# Designing a minibinder against a nucleotidyltransferase domain protein

The target is the polymerase beta nucleotidyltransferase domain-containing protein of Syntrophomonas wolfei.

Target sequence: MSTGLSEDILIQAVRLLPEEVYPDIYNYLNTLAEQLELQMPTIEDIKTQFRPVLEKYNISKAYLFGSYARGDHTIKSDIDIQILPLEGQAYLSFDEEFKLTKELNNISKIKVSVVQDDLKERVQKRVMEERVLIYER

Starting binder: SMTEEELKKKAEEALAEELEGLRFELIFDEDENGKKELWMRFYPVGGEPSDSSKVIVEANPDTPWEEVLEQAIEDLKEKIEEYKAQ

Every structure here is computed, and every outcome is inferred from those predictions rather than measured.

1. The first mutant carries K54P and E58K. In the starting binder, Lys54 lies against the target's Phe94, forms a salt bridge with its Glu97 and hydrogen-bonds to its Val114 backbone, while binder Glu58 pairs with target Lys111. What do these substitutions do to binding? It is predicted to weaken, so the start remains the best design so far. The mutant has no reliable placement on the target. Proline probably disturbs the third strand, and Lys58 would face a like charge, but their effects cannot be separated.

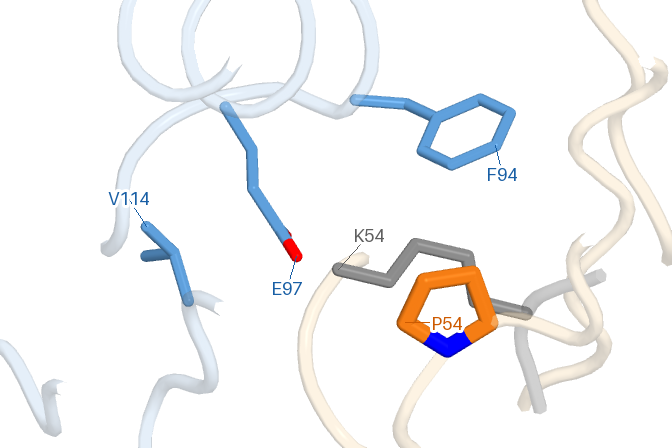
K54P beside target Phe94, Glu97 and Val114, with the old side chain gray, the new one orange and target residues blue. Each close-up shows one of several predicted models, with close polar atoms joined by dashes; the text follows the consensus of the predictions, so the two can differ.

2. E25R reverses the charge of a first-strand glutamate that rests against target Phe94. Is it beneficial, detrimental or neutral? Strongly detrimental, the prediction says, and no convincing complex forms. Glu25 has no salt bridge to the target, so the contacts offer little explanation; arginine may simply fit poorly here.

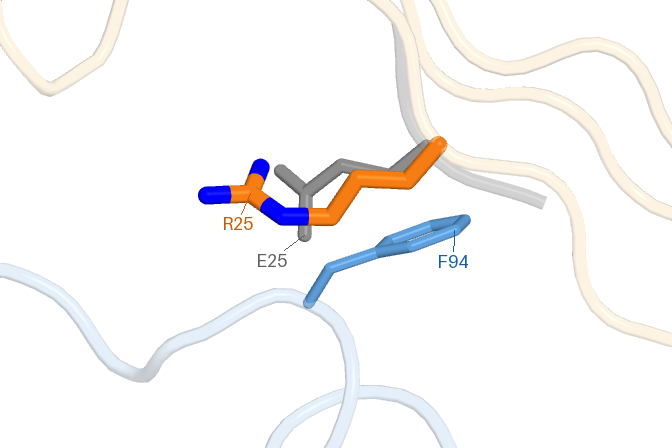
E25R beside target Phe94, overlaid on the earlier design's pose.

3. I27L and R41Y come together. Binder Ile27 touches target Phe94 and Phe98, while Arg41, on the second strand, touches Phe94 and pairs with target Glu97 and Asp118. Does the mutant favor binding or disfavor it? It heavily disfavors predicted binding, and its placement is uncertain. Tyrosine cannot replace those salt bridges, and leucine's different branching may add to the cost.

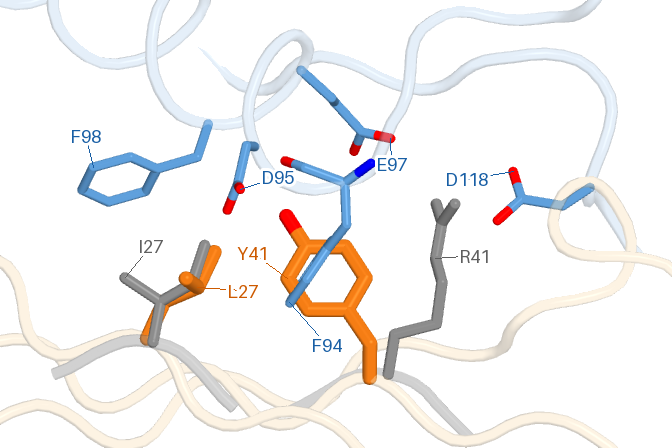
R41Y and I27L on the earlier pose, near target Phe94, Glu97, Phe98 and Asp118.

4. I27M alters the same isoleucine, and D29Y replaces a first-strand aspartate that touches target Phe98 and pairs with target Lys102. What follows for binding? It becomes weaker in the prediction, with no dependable new contacts to inspect. A more flexible chain at 27, or added bulk and lost charge at 29, could be responsible.

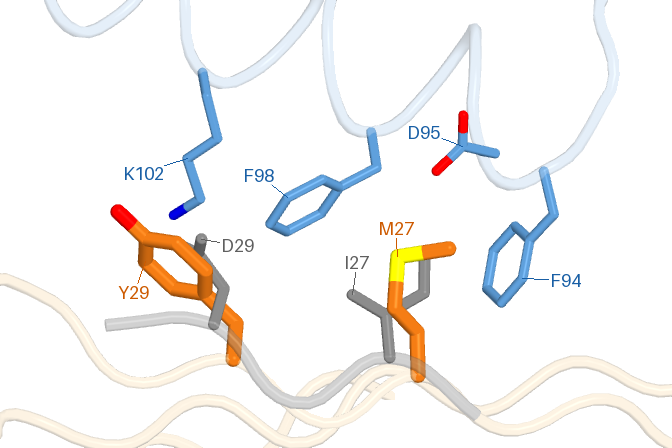
I27M and D29Y near target Phe94, Asp95, Phe98 and Lys102.

5. W39S puts serine in place of a second-strand tryptophan that spans target Phe94, Phe98 and Thr101. Would you call it helpful, harmful or neutral? It is predicted to be very harmful, and the binder finds no settled position. Serine is probably too small and polar to cover this aromatic patch.

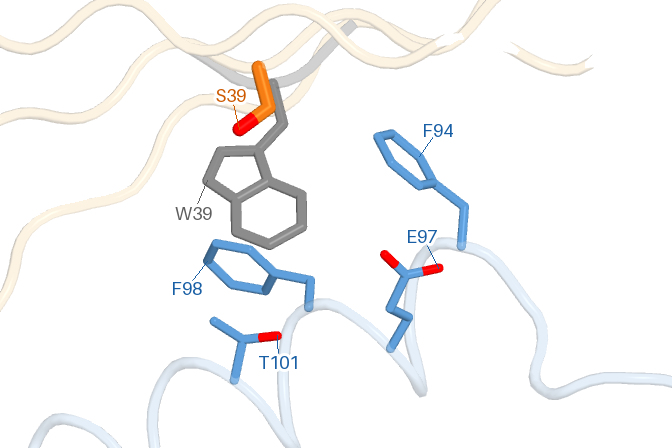
W39S on the earlier pose, near target Phe94, Glu97, Phe98 and Thr101.

6. I27R changes the binder's contact with target Phe94 and Phe98, and K54M changes the lysine that reaches target Phe94, Glu97 and Val114. Do they work for binding or against it? Strongly against, as modelled, leaving no trustworthy complex. Either could matter: arginine brings charge to a hydrophobic surface, and methionine lacks the amino group behind lysine's polar bonds.

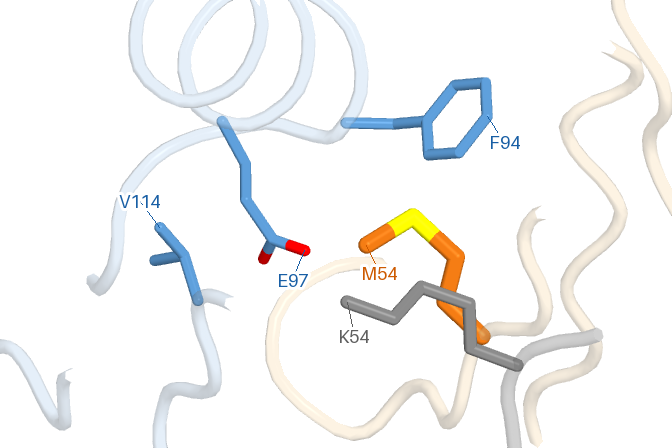
K54M near target Phe94, Glu97 and Val114.

7. D29L and E37Q neutralize two binder acids that pair with target Lys102; Asp29 also touches target Phe98. How does binding respond? It is predicted to become much weaker, and the docking is unresolved. Lys102 seems to need an acidic partner, though this mutant cannot show which one matters more.

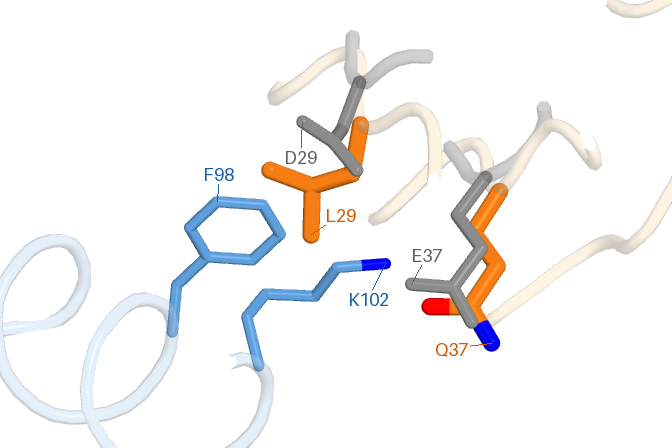
D29L and E37Q on the earlier pose, near target Phe98 and Lys102.

8. I27M now appears alone, replacing the isoleucine against target Phe94 and Phe98. Is it beneficial, detrimental or neutral? Highly detrimental in the prediction, with no reliable placement. Hydrophobicity alone appears insufficient, and isoleucine's compact, branched shape may suit both the strand and the rings. The contacts do not explain why mutant 4, which also has D29Y, suffers less.

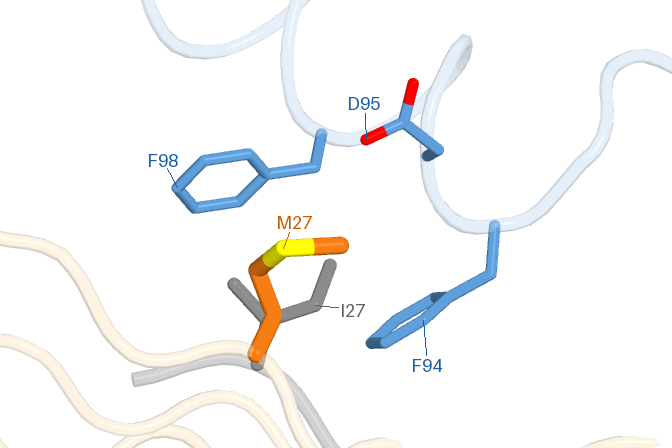
I27M near target Phe94, Asp95 and Phe98.

9. E48T and S50A lie in a binder loop, where Glu48 has no lasting target contact and Ser50 only grazes target Tyr91, Asp117 and Asp118. Do they favor binding or disfavor it? They favor predicted binding, and both enter the best design so far. Ala50 settles against all three target residues and makes a backbone-to-backbone hydrogen bond with Asp118, while Thr48 has no consistent partner. A less polar, less acidic loop may approach these aspartates more easily, although neither substitution is tested alone.

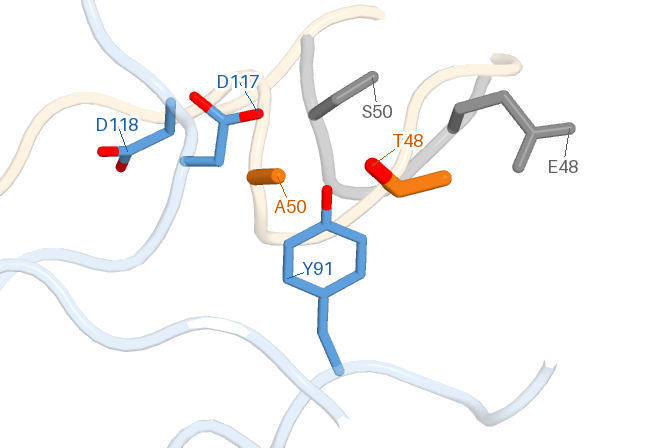
S50A and E48T near target Tyr91, Asp117 and Asp118.

10. E4K reverses a charge in the binder's first helix, at a position with no regular target contact. What consequence does it have? Binding is predicted to strengthen, and E4K is carried forward. Lys4 does not engage the target either. Elsewhere, binder Pro49 gains contact with target Tyr91, and binder Asp29 loses its salt bridge to target Lys102. The benefit is presumably indirect, and these shifts do not establish its cause.

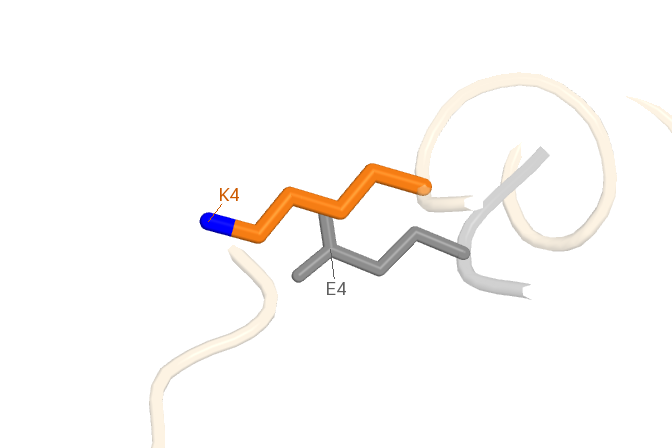
E4K, with no target residue close enough to draw.

11. M40L and R41V change neighbors on the second strand. Met40 only brushes target Phe94, whereas Arg41 lies against that ring and pairs with target Glu97. Is this a gain, a loss or neither? A large predicted loss, with no well-defined complex. As in mutant 3, removing the arginine's charge and reach is a plausible cause, but M40L may contribute.

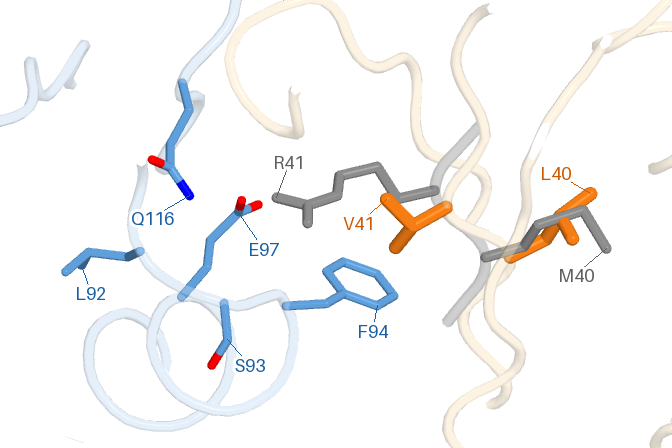
R41V and M40L on the earlier pose, near target Phe94, Glu97 and Gln116.

12. K54R exchanges one positive side chain for another where the binder meets target Phe94, Glu97 and the Val114 backbone. Does it help binding or hinder it? It greatly hinders predicted binding. Arg54 keeps all those interactions, but binder Thr48 loses the contact it has by now with target Tyr91, and binder Ala50 loses its hydrogen bond to target Asp118. Binder Asp51 also leaves the like charge of Asp118. The bulkier arginine may displace the loop, at a cost that outweighs this relief.

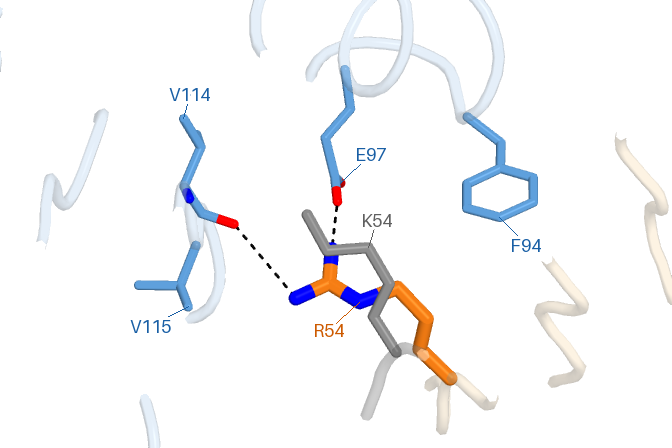
K54R near target Phe94, Glu97, Val114 and Val115.

13. L26H and I27F put rings on the first strand, where Leu26 skims target Phe94 and Ile27 meets target Phe94 and Phe98. What happens to binding? It is expected to become much weaker, and the binder's position is uncertain. Phenylalanine may crowd the target's rings, or histidine may unsettle the binder's own packing.

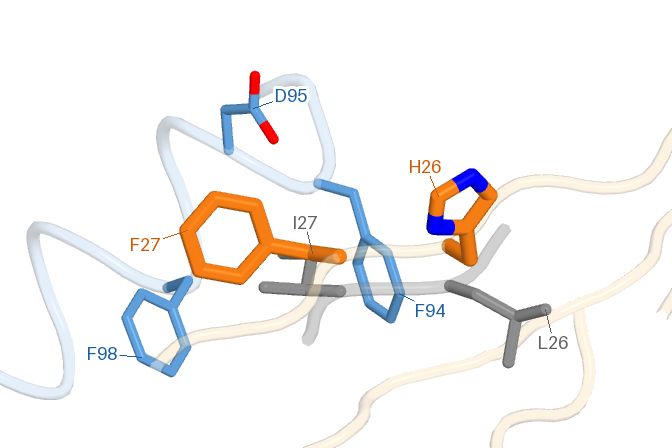
I27F and L26H near target Phe94, Asp95 and Phe98.

14. D29I and T48F make two binder positions more hydrophobic: Asp29 currently touches target Phe98, and Thr48 touches target Tyr91. Which label fits: beneficial, detrimental or neutral? Detrimental, by a wide predicted margin, and no credible interface emerges. Phenylalanine may be too large for the loop, while isoleucine removes an acid near target Lys102. An aromatic neighbor does not guarantee that a greasier residue will fit.

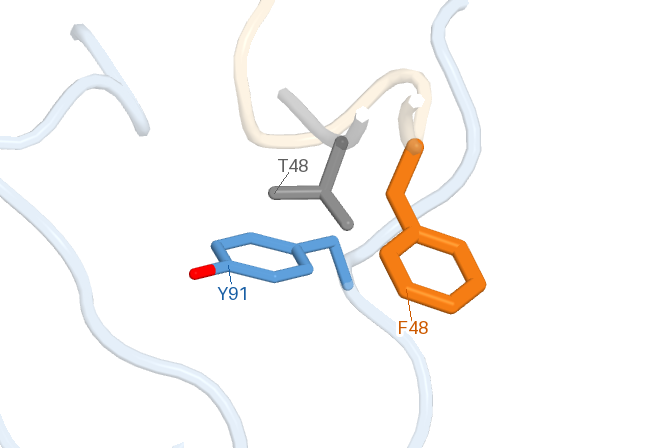
T48F on the earlier pose, beside target Tyr91.

15. D29E lengthens the binder acid beside target Phe98, and R41H replaces the arginine that meets target Phe94 and Glu97. Is binding favored or disfavored? Strongly disfavored in the prediction, without a settled arrangement. Histidine is shorter and mostly uncharged, so it probably cannot maintain the salt bridge; the share due to D29E is unknown.

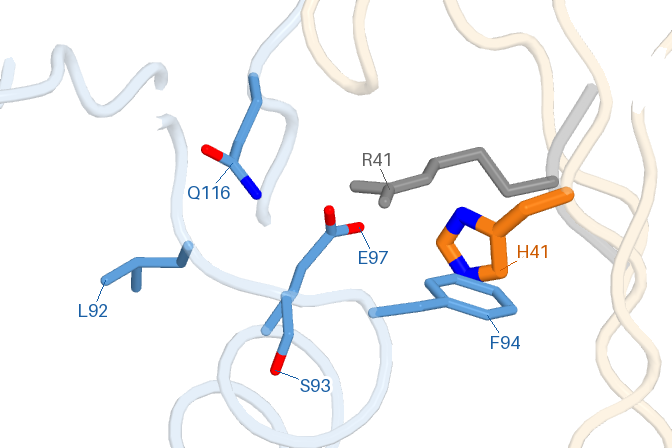
R41H on the earlier pose, near target Phe94, Glu97 and Gln116.

16. D29G and R41M alter those same contacts with target Phe98, Phe94 and Glu97. What is the effect on binding? It is computed to be far weaker, with no dependable docking. Methionine offers length without charge, and glycine may loosen the strand. Every Arg41 replacement fares badly, suggesting that its charge matters, although each comes with a second substitution.

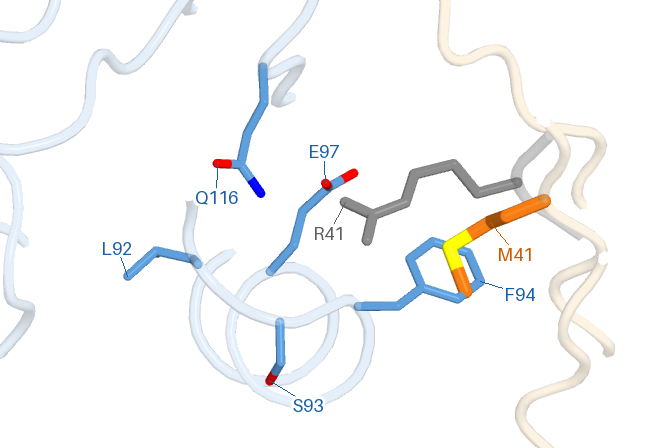
R41M on the earlier pose, near target Phe94, Glu97 and Gln116.

17. D51Q and N60P fall in binder loops. Asp51 pairs with target Lys120 and sits near the like charge of target Asp118, while Asn60 has no persistent target contact. Is the pair helpful, harmful or neutral? It is predicted to help, and both substitutions are kept. Neither new residue engages the target steadily, but binder Ile27 now also touches target Asp95, and binder Asp29 regains its salt bridge to target Lys102. Relieving repulsion may outweigh the lost Lys120 pairing, or proline may usefully stiffen its loop.

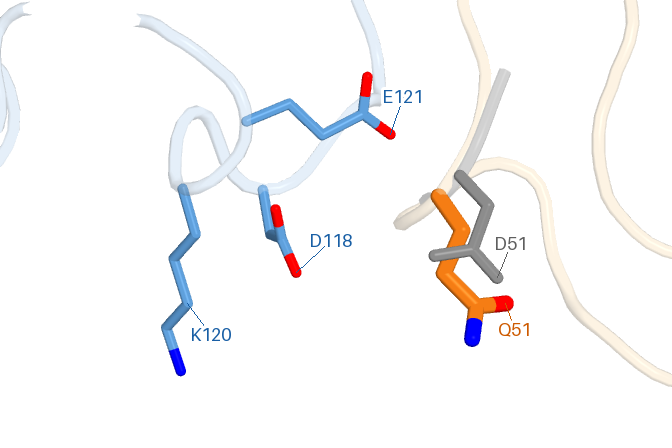
D51Q near target Asp118, Lys120 and Glu121.

18. T63V, in a loop, and E81A, in the second helix, replace binder residues without lasting target contacts. Do they favor binding or disfavor it? Neither, it seems: the prediction is about the same, and they are not kept. The new residues also stay out of the interface. Binder Asp29 loses its salt bridge to target Lys102, again suggesting that this particular bridge is dispensable.

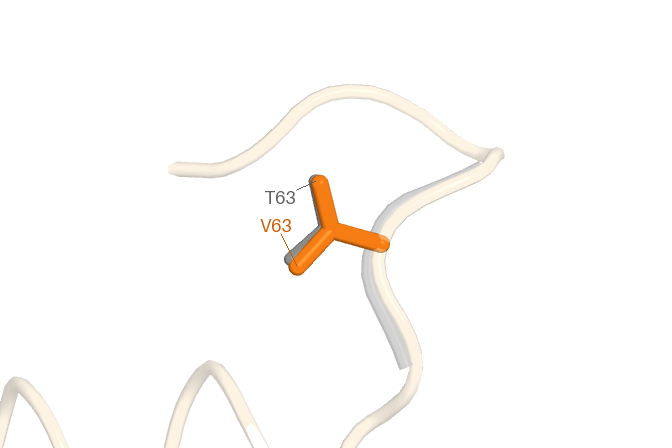
T63V, with no target residue close enough to draw.

19. E12R, in the first helix, and V45K, in a loop, add positive charge at binder positions with no regular target partner. What do they do to binding? It is predicted to weaken, so the best design so far stands. Neither new residue finds a partner, and binder Lys54 loses contact with target Phe94 for no evident reason. Despite E4K, extra positive charge is no general recipe.

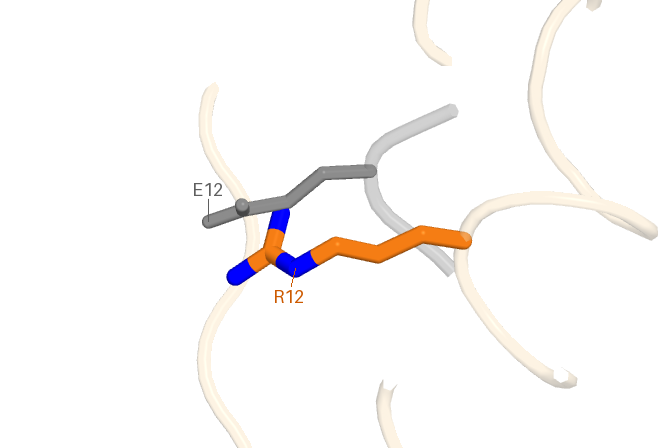
E12R, with no target residue close enough to draw.

The best design overall is mutant 17, which carries E4K, E48T, S50A, D51Q and N60P. It is predicted to be far better than the start, with a confidently modelled interface.

Final binder: SMTKEELKKKAEEALAEELEGLRFELIFDEDENGKKELWMRFYPVGGTPAQSSKVIVEAPPDTPWEEVLEQAIEDLKEKIEEYKAQ

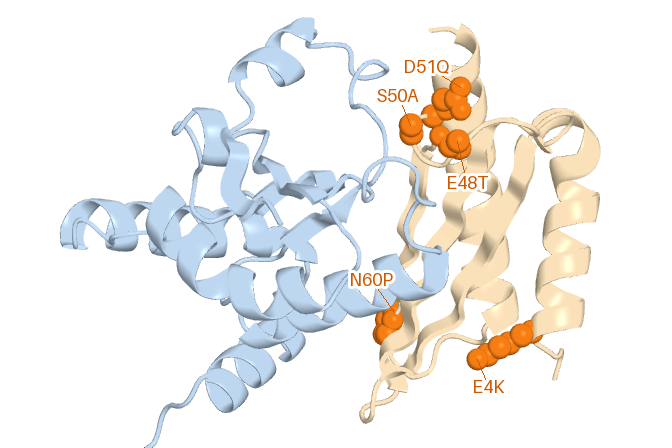
The final complex, with the target pale blue, the binder pale orange and side chains that differ from the start as orange spheres.

The predictions favor a binder whose strands cover the target's Phe94 and Phe98 with closely fitting side chains: branched Ile27, broad Trp39, and Glu25 alongside Phe94. Complementary charges surround this patch. Binder Arg41 and Lys54 lie against Phe94 while pairing with target Glu97, and Lys54 also reaches the target's Val114 backbone. Binder Asp29 and Glu37 face target Lys102, and binder Glu58 faces target Lys111. Single substitutions support the choices at binder positions 25, 27, 39 and 54; the others rest on contacts and paired changes.

In the adjoining binder loop, the predictions favor compact, uncharged residues. Thr48, Pro49 and Ala50 meet target Tyr91, the Ala50 backbone bonds to target Asp118, and a neutral residue at 51 avoids repelling that aspartate. They argue against shrinking Trp39, stripping the charged partners from target Glu97 and Lys102, or adding bulk beside the target's rings. Even I27M and K54R, conservative as they look, carry large predicted costs, and all the gains come from substitutions outside the strands.